Engineer: The target is bL25, a large ribosomal subunit protein from Bacteroidota. The site spans a helix, several strands and neighboring loops.

Target sequence: MEYVKITGEARPDTGKKATKAVRNGGGVPCCIYGEKNINFSTTAKELKNLVYTPAFKLAEITIGGAAHKCILKDIQFHPTTEEIVHIDFQELIPKRSIKVEVPVTLTGVAKGVRSGGKMLHLLRRIKIKTTPEKLVDELIANVDRLELGQSMRVKEIEIPEGIEVLVSPNIPICQVEIPRALRSATAAAAAAEAAGK

Starting nanobody, numbered sequentially along the chain: QVQLVESGGGLAKPGGSLRLSCVATGTITRIGAVGWYRQAPGKDRELVAEILGKRLIDYADSVKGRFTISRDDAKNAVYLQMSDLKSEDTAVYYCNIVLIYRDGGLYPADEYWGQGTRVTVSS

Backbone model:
């Protein structure tokens, strides 16, 4: 798993006025929640490779020479400027459970896609509960068996040991969509057959 | 699903100008970041310009003062105005758009890349 290295500056004042001053100076106010809470600031540029990526990555945040291994837990974006307003991090504590959303990666080539179908990736991330020792950066769904019109659901993917899936097992992950031309031709053939008698 | 369509590349002389365009189509939620990257033959892909959010703009040192990035949210488009072109600007240019799905969510983004548009600067 990949860690994004972030340098932060501790911030002693966390009130509304101080937080606004951080943002006005071009910083992003952040907090690490763990055995103790640590308030710090950093820049959007430091956060870029953690925030603006589909990949699940961990954070290694250095504040005053001490490194903290964390997960990104919550991001607040400004509603009109879409700038990062605040980030909460959760420190990784050995053997203590965490809840995270990890991407689902489709592998293989569906039979239905080979037959002209289109793969729709319906659920891109799955919420899981695990410990730092068992954490994975993706779940793998092999789609080789899917034919035209078929779907794959959460219950059908292989889940690594030590991981609890926190979403309904019946949610579809992906589906092979039947091409519009084939659907129209099938409908025309069915209509012609019905009309023939 | 999102597709990026790039245009505006081509051949230019040193000192010339080009304007690259990138239009996103499909299900476009919120664009949290946009960028242009380039890859010259035999080199790694490098950042040229980016906008984080709507206003935080950064440029590679080699293009500062010559290139201008912009975004047009009504058209879901990203532009790179290239001026005072130099031979070292010769590369394939890639558009990058990052969609953000959740305010306060547990995961940040989906990322999309264009197929690239070639820029050649030669006398």
């Amino acid at each position: 798993m990949e860690y994004v290295k972030i340098t932060g500056e501790a911030r002693p004042d966390t009130g509304k006025k101080a937080t606004k001053a951080v943002r006005n100076g071009g910083g992003v106010p952040c907090c690490i929640y763990g055995e103790k809470n640590i308030n710090f600031s950093t820049t959007a540029k430091e956060l870029k490779n953690l925030v603006y990526t589909p990949a699940f990555k961990l954070a290694e945040i250095t504040i005053g020479g001490a490194a903290h291994k964390c997960i990104l837990k919550d991001i607040q974006f400004h509603p009109t400027t879409e700038e990062i307003v605040h980030i909460d991090f959760q420190e990784l504590i050995p053997k203590r459970s965490i809840k995270v959303e990890v991407p689902v990666t489709l592998t293989g080539v569906a039979k239905g896609v080979r037959s002209g179908g289109k793969m729709l990736h319906l659920l891109r991330r799955i919420k899981i509960k695990t410990t730092p020792e068992k954490l994975v950066d993706e779940l793998i769904a092999n789609v080789d068996r899917l034919e035209l019109g078929q779907s794959m659901r959460v219950k059908e993917i292989e889940i690594p040991e030590g991981i609890e899936v926190l979403v309904s097992p019946n949610i579809p992950i992906c589906q092979v969509e039947i091409p519009r031309a084939l659907r129209s031709a099938t409908a025309a053939a069915a209509a012609a057959e019905a009309a023939g008698k | 699903q999102v597709q990026l369509v790039e245009s505006g590349g081509g051949l230019a002389k040193p000192g010339g100008s080009l304007r690259l365009s990138c239009v996103a189509t499909g299900t476009i939620t919120r664009i949290g970041a946009v960028g242009w990257y380039r890859q010259a033959p035999g080199k790694d892909r490098e950042l040229v310009a980016e906008i984080l959010g709507k206003r935080l703009i950064d440029y590679a040192d080699s293009v500062k003062g010559r290139f201008t990035i912009s975004r047009d949210d009504a058209k879901n488009a990203v532009y790179l105005q290239m001026s005072d072109l130099k031979s070292e600007d010769t590369a394939v240019y890639y558009c990058n758009i990052v969609l953000i799905y959740r305010d306060g969510g547990l995961y940040p983004a989906d990322e999309y890349w264009g197929q690239g548009t070639r820029v050649t600067v030669s006398s």

How does the binder change Y107I affect binding?

Analyst: It leaves predicted binding about as is. Every structure and outcome here is computed rather than measured. In CDR3, Y107 lies against target E101 and R125, while isoleucine keeps only the latter. Binder R30 also loses its salt bridge to target E82. The starting design remains the template, meaning the best design so far.

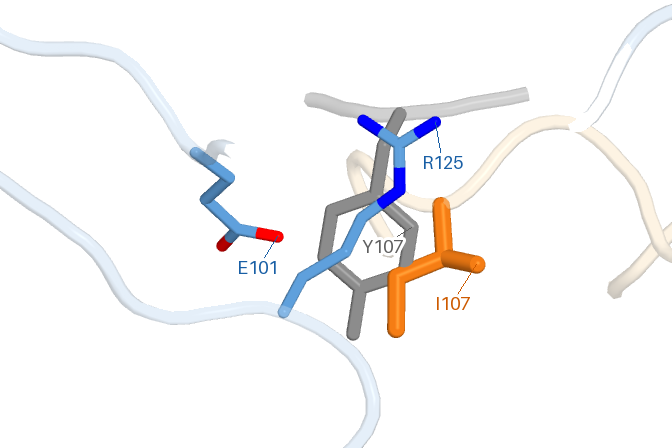
Y107I near target E101 and R125, with the old side chain gray, the new one orange and target residues blue. Only one of the repeated predictions is pictured each time, with dashes for its possible hydrogen bonds; the description keeps to bonds found in a majority of the models.

Engineer: Is the mutant with E50D and E111F stronger or weaker?

Analyst: Weaker, as modelled. The shorter D50 keeps the salt bridge to target K48 but stops packing against it. F111 extends its contact from target P54 to Y52 and T53. Lost reach at position 50 may matter, but either change could be responsible.

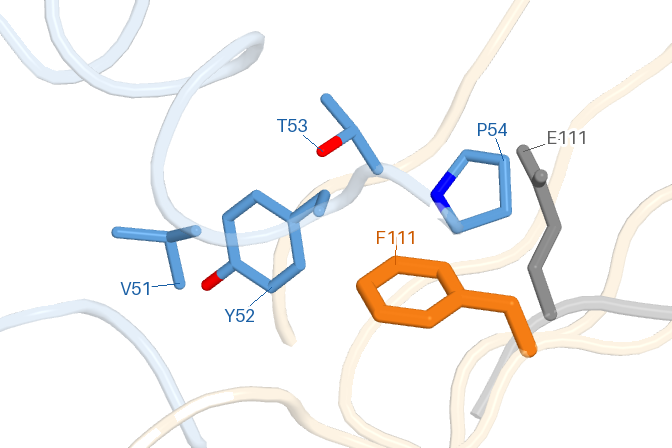
E111F beside target V51, Y52, T53 and P54.

Engineer: True or false: I100H with P108H changes binding very little.

Analyst: False; predicted binding improves, and both join the template. H100 keeps target F77 but lets go of Y52. Where proline only grazes target I75, H108 packs against and hydrogen bonds to target R125. Binder R102 also engages target D74 and the I75 backbone. The added polar contacts plausibly help, though neither change is isolated.

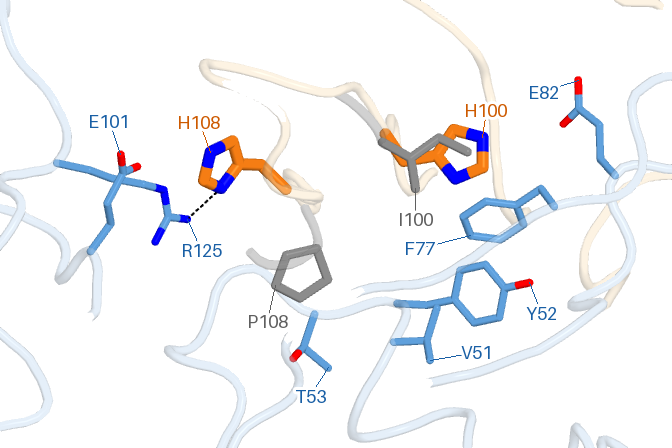
I100H and P108H, with target residues including Y52, F77 and R125.

Engineer: Would swapping in R30Y and A109H be an upgrade?

Analyst: No, a large predicted downgrade. Y30 replaces a salt bridge to target E82 with simple packing. H109 turns alanine's glancing contacts into a hydrogen bond to the target V51 backbone, but binder K54 and R102 each lose a hydrogen bond. Lost charge pairing, crowding or both may be the cause.

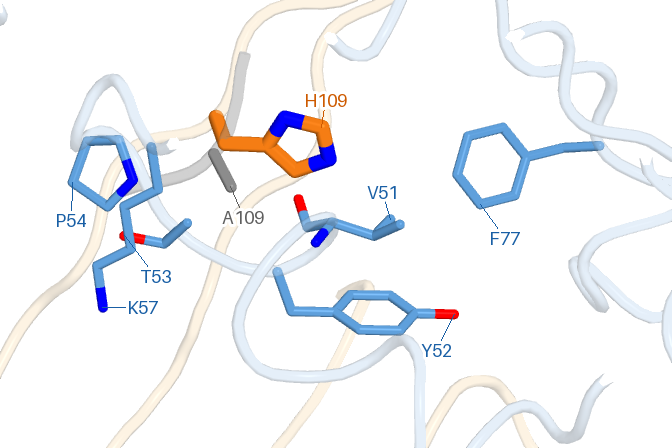
A109H near target V51 through P54, K57 and F77.

Engineer: What is your best estimate for I31H with D103R?

Analyst: They weaken binding, by this estimate. H31 meets target E82 more fully than isoleucine does, while R103 loses aspartate's faint touch on target E101 and finds no lasting partner. Binder Y107 leaves target K57. These contacts offer no clear cause.

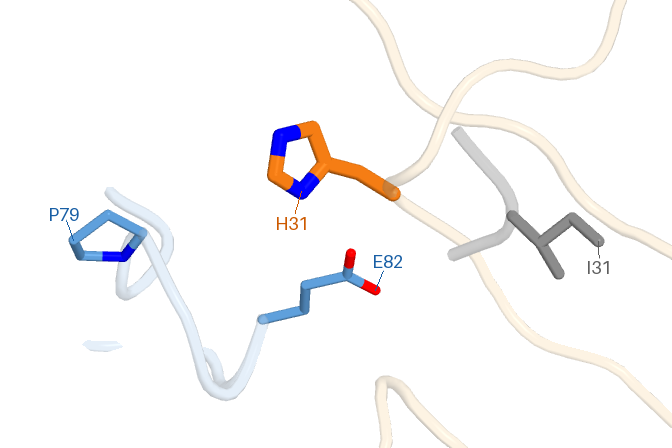
I31H near target P79 and E82, with the old binder overlaid on the new pose.

Engineer: What does R55K do?

Analyst: It erodes predicted binding. Lysine keeps this CDR2 salt bridge to target E83 but loses arginine's packing on target T81. The salt bridge from binder D58 to target K45 also goes. Charge alone seems insufficient, and arginine's broad, flat tip may fit better.

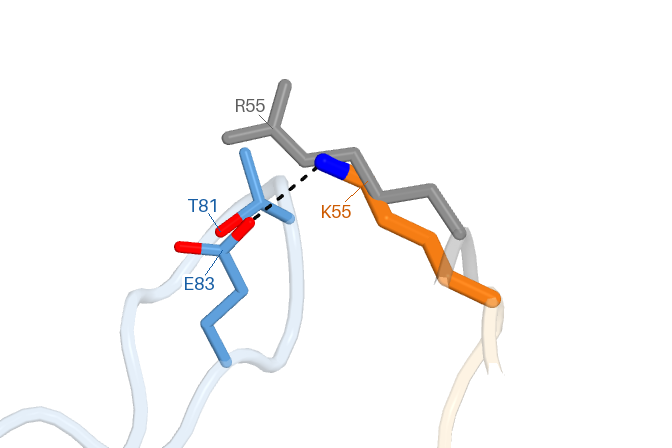
R55K beside target T81 and E83.

Engineer: Stronger or weaker with G53N and R55Y?

Analyst: Much weaker, in the prediction. N53 presses on target E82 and E83, where glycine makes little contact. Y55 rests on target T81 and E83 but cannot form the salt bridge. Losing that charge, or glycine's backbone freedom, could outweigh the added packing.

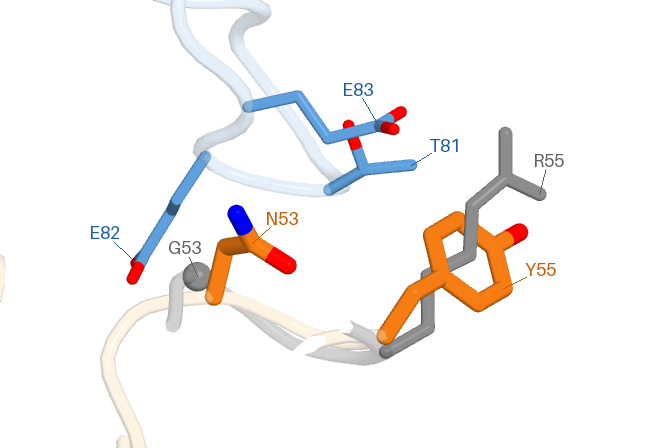
G53N and R55Y by target T81, E82 and E83.

Engineer: True or false: I31Y makes little difference.

Analyst: True, as computed, so the template stays. Both side chains merely brush target E82, suggesting that this CDR1 position is peripheral.

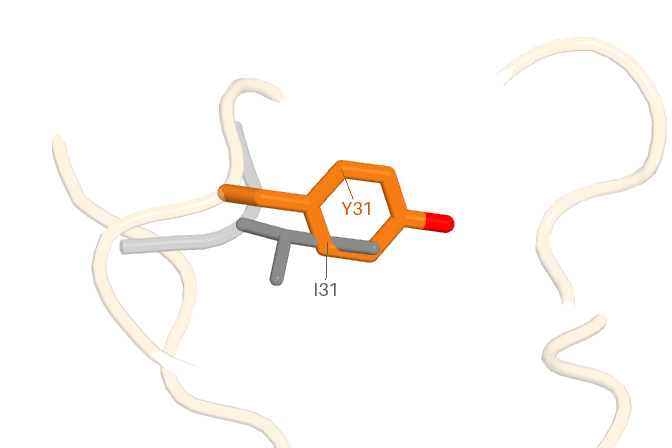
I31Y, with no target residue close enough to draw.

Engineer: Suppose R102H and G104D go in. Is that an upgrade?

Analyst: Yes, a predicted upgrade, and both carry forward. H102 gives up the salt bridge to target D74, keeps the hydrogen bond to the target I75 backbone and adds packing on target F77. Unlike the unengaged glycine, D104 forms a salt bridge with target K127, despite lying near the like-charged target E101. Either change could supply the gain.

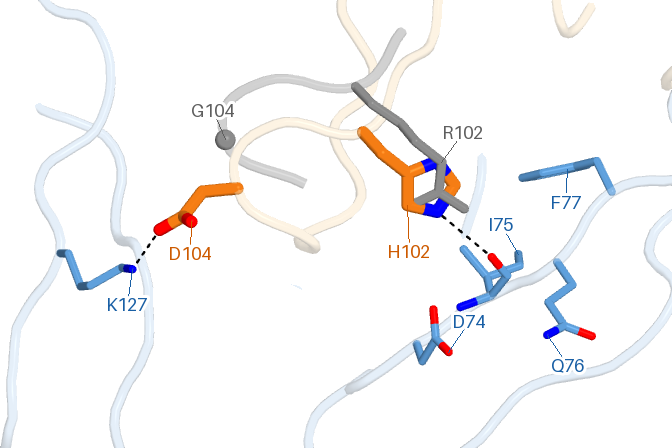
R102H and G104D with target D74 through F77 and K127.

Engineer: Would you expect A33K to strengthen, weaken or preserve binding?

Analyst: It preserves it, by this estimate, and the template keeps alanine. Both residues rest against target Y52, and the added charge finds no partner.

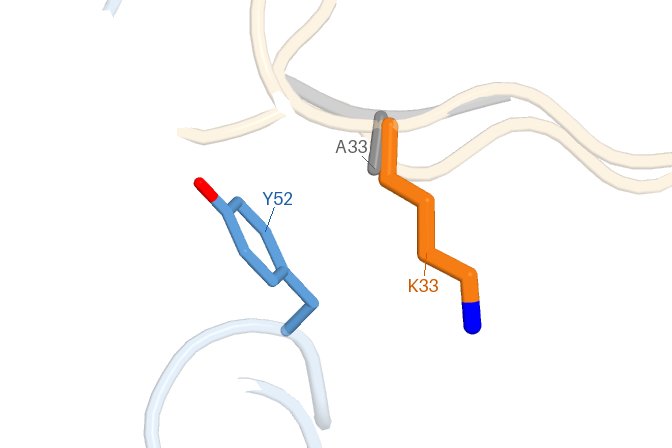
A33K beside target Y52.

Engineer: How does G105V affect binding?

Analyst: It sharply erodes predicted binding. Glycine only skims target D74, and valine makes no stable contact. Nearby, binder Y107 loses target K57 and binder A109 loses target Y52. CDR3 may need a bend here that a branched residue resists.

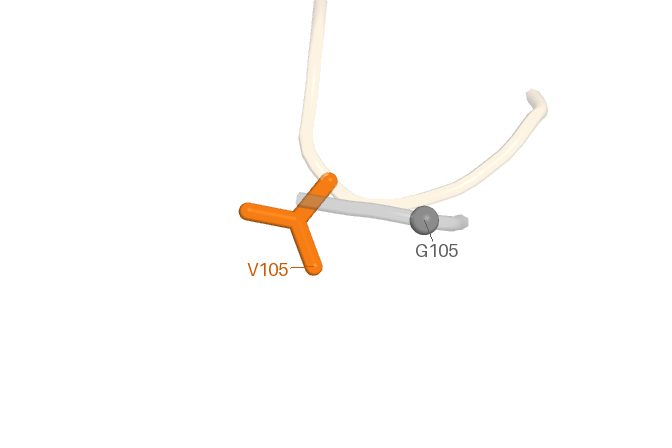
G105V, with the old binder overlaid on the new pose and no target residue close enough to draw.

Engineer: Which word fits the L106Y mutant, stronger or weaker?

Analyst: Stronger, as modelled, and it becomes the template. Leucine contacts only target E101, whereas tyrosine spans target V100, E101 and K127. Its broad ring probably covers these strands better, lying along the carbon stems of the charged side chains.

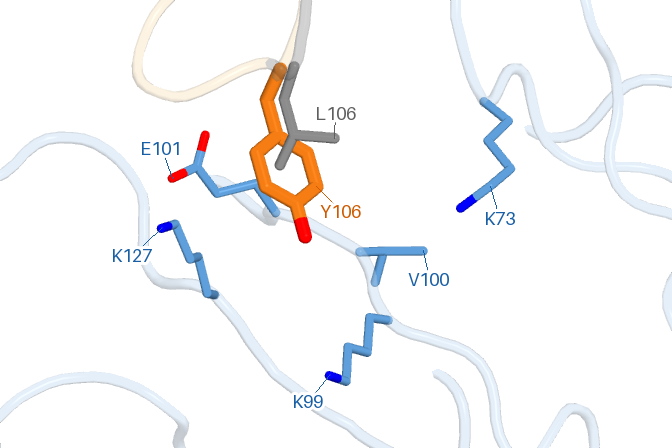
L106Y with target K73, K99, V100, E101 and K127.

Engineer: True or false: V98P hardly alters binding.

Analyst: False; predicted binding deteriorates greatly. Both residues contact target Y52, and the backbone of binder G32 even gains a hydrogen bond to it, so contacts do not explain the loss. Proline lacks a backbone NH and may disrupt the strand leading into CDR3.

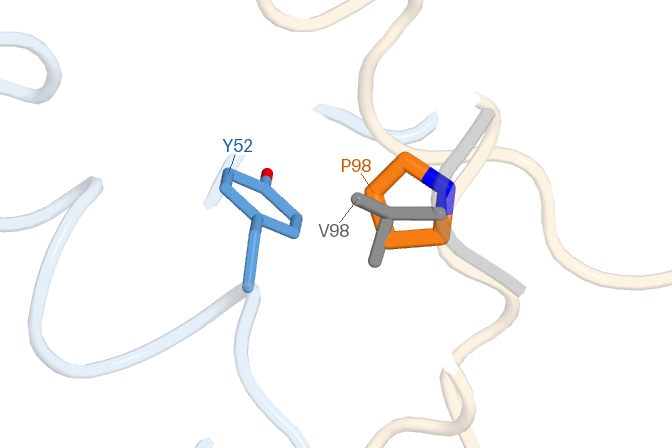
V98P beside target Y52.

Engineer: Would R55K with H108F be an upgrade?

Analyst: No, a predicted downgrade. This time K55 keeps target T81 but loses the salt bridge to target E83. F108 still touches target R125 but cannot make histidine's hydrogen bonds to target E101 and R125. Since R55K alone is unfavorable on an earlier template, phenylalanine's share is uncertain.

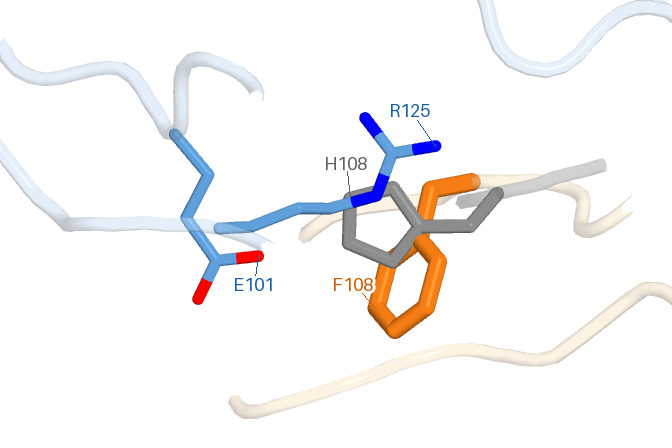
H108F near target E101 and R125.

Engineer: What is your estimate for A33V?

Analyst: Binding is expected to hold about level, so the template stays. Valine, like alanine, sits against target Y52. Binder R30 gains contacts with target H78 and P79 while binder K54 and R55 lose some with target T80 and T81, perhaps an even trade.

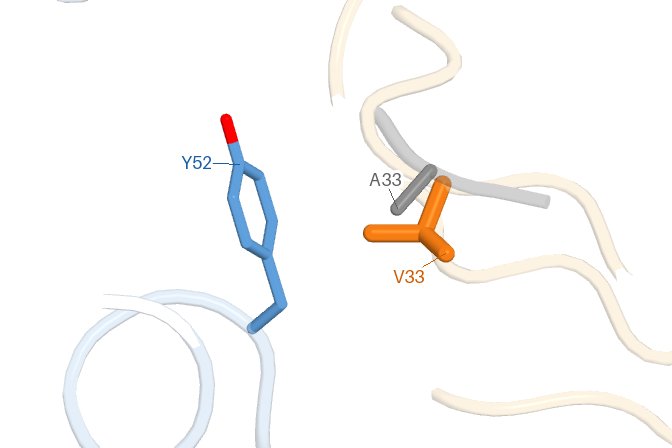
A33V beside target Y52.

Engineer: What do Y107S and E111R do to binding?

Analyst: They severely erode it, in the prediction. In this template, Y107 nestles against target V51, I75 and F77 and hydrogen bonds to the V51 backbone. S107 instead hydrogen bonds with target K73, D74 and I75. R111 keeps target P54 and adds a backbone hydrogen bond to target R124. The new bonds may not repay the lost ring, though the charge reversal could also hurt.

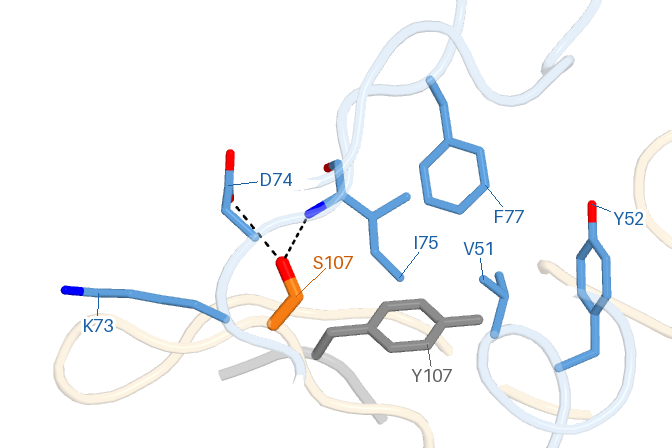
Y107S among target V51, Y52, K73, D74, I75 and F77.

Engineer: Which design is best overall?

Analyst: The one carrying I100H, R102H, G104D, L106Y and P108H. Its interface is confidently modelled, and its predicted binding is far better than the starting design's.

Final sequence: QVQLVESGGGLAKPGGSLRLSCVATGTITRIGAVGWYRQAPGKDRELVAEILGKRLIDYADSVKGRFTISRDDAKNAVYLQMSDLKSEDTAVYYCNIVLHYHDDGYYHADEYWGQGTRVTVSS

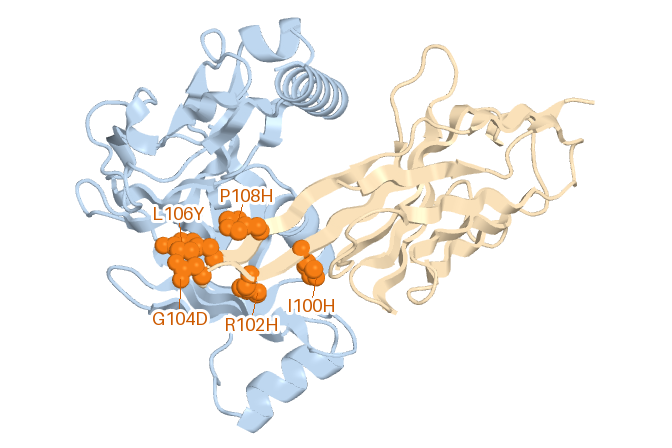
The final complex, with the target pale blue, the binder pale orange and changed side chains as orange spheres.

Engineer: What does this target want from a binder?

Analyst: The predictions favor matched charges in CDR1 and CDR2: R30 and R55 facing target E82 and E83, and E50 and D58 facing target K48 and K45. Binder K54 hydrogen bonds to the target's loop backbone, while binder A33, L52 and V98 give target Y52 nonpolar packing.

In CDR3, they favor tyrosines at 106 and 107 for broad contact, histidines at 100, 102 and 108 that both pack and hydrogen bond, and an acid at 104 opposite target K127. Of these preferences, only Y106 rests on an isolated gain.

Binder position 33 tolerates lysine or valine, and 31 tolerates tyrosine, without benefit. The predictions argue against replacing R55, putting proline at 98 or putting valine in place of G105, a glycine that seems to matter despite making almost no contact.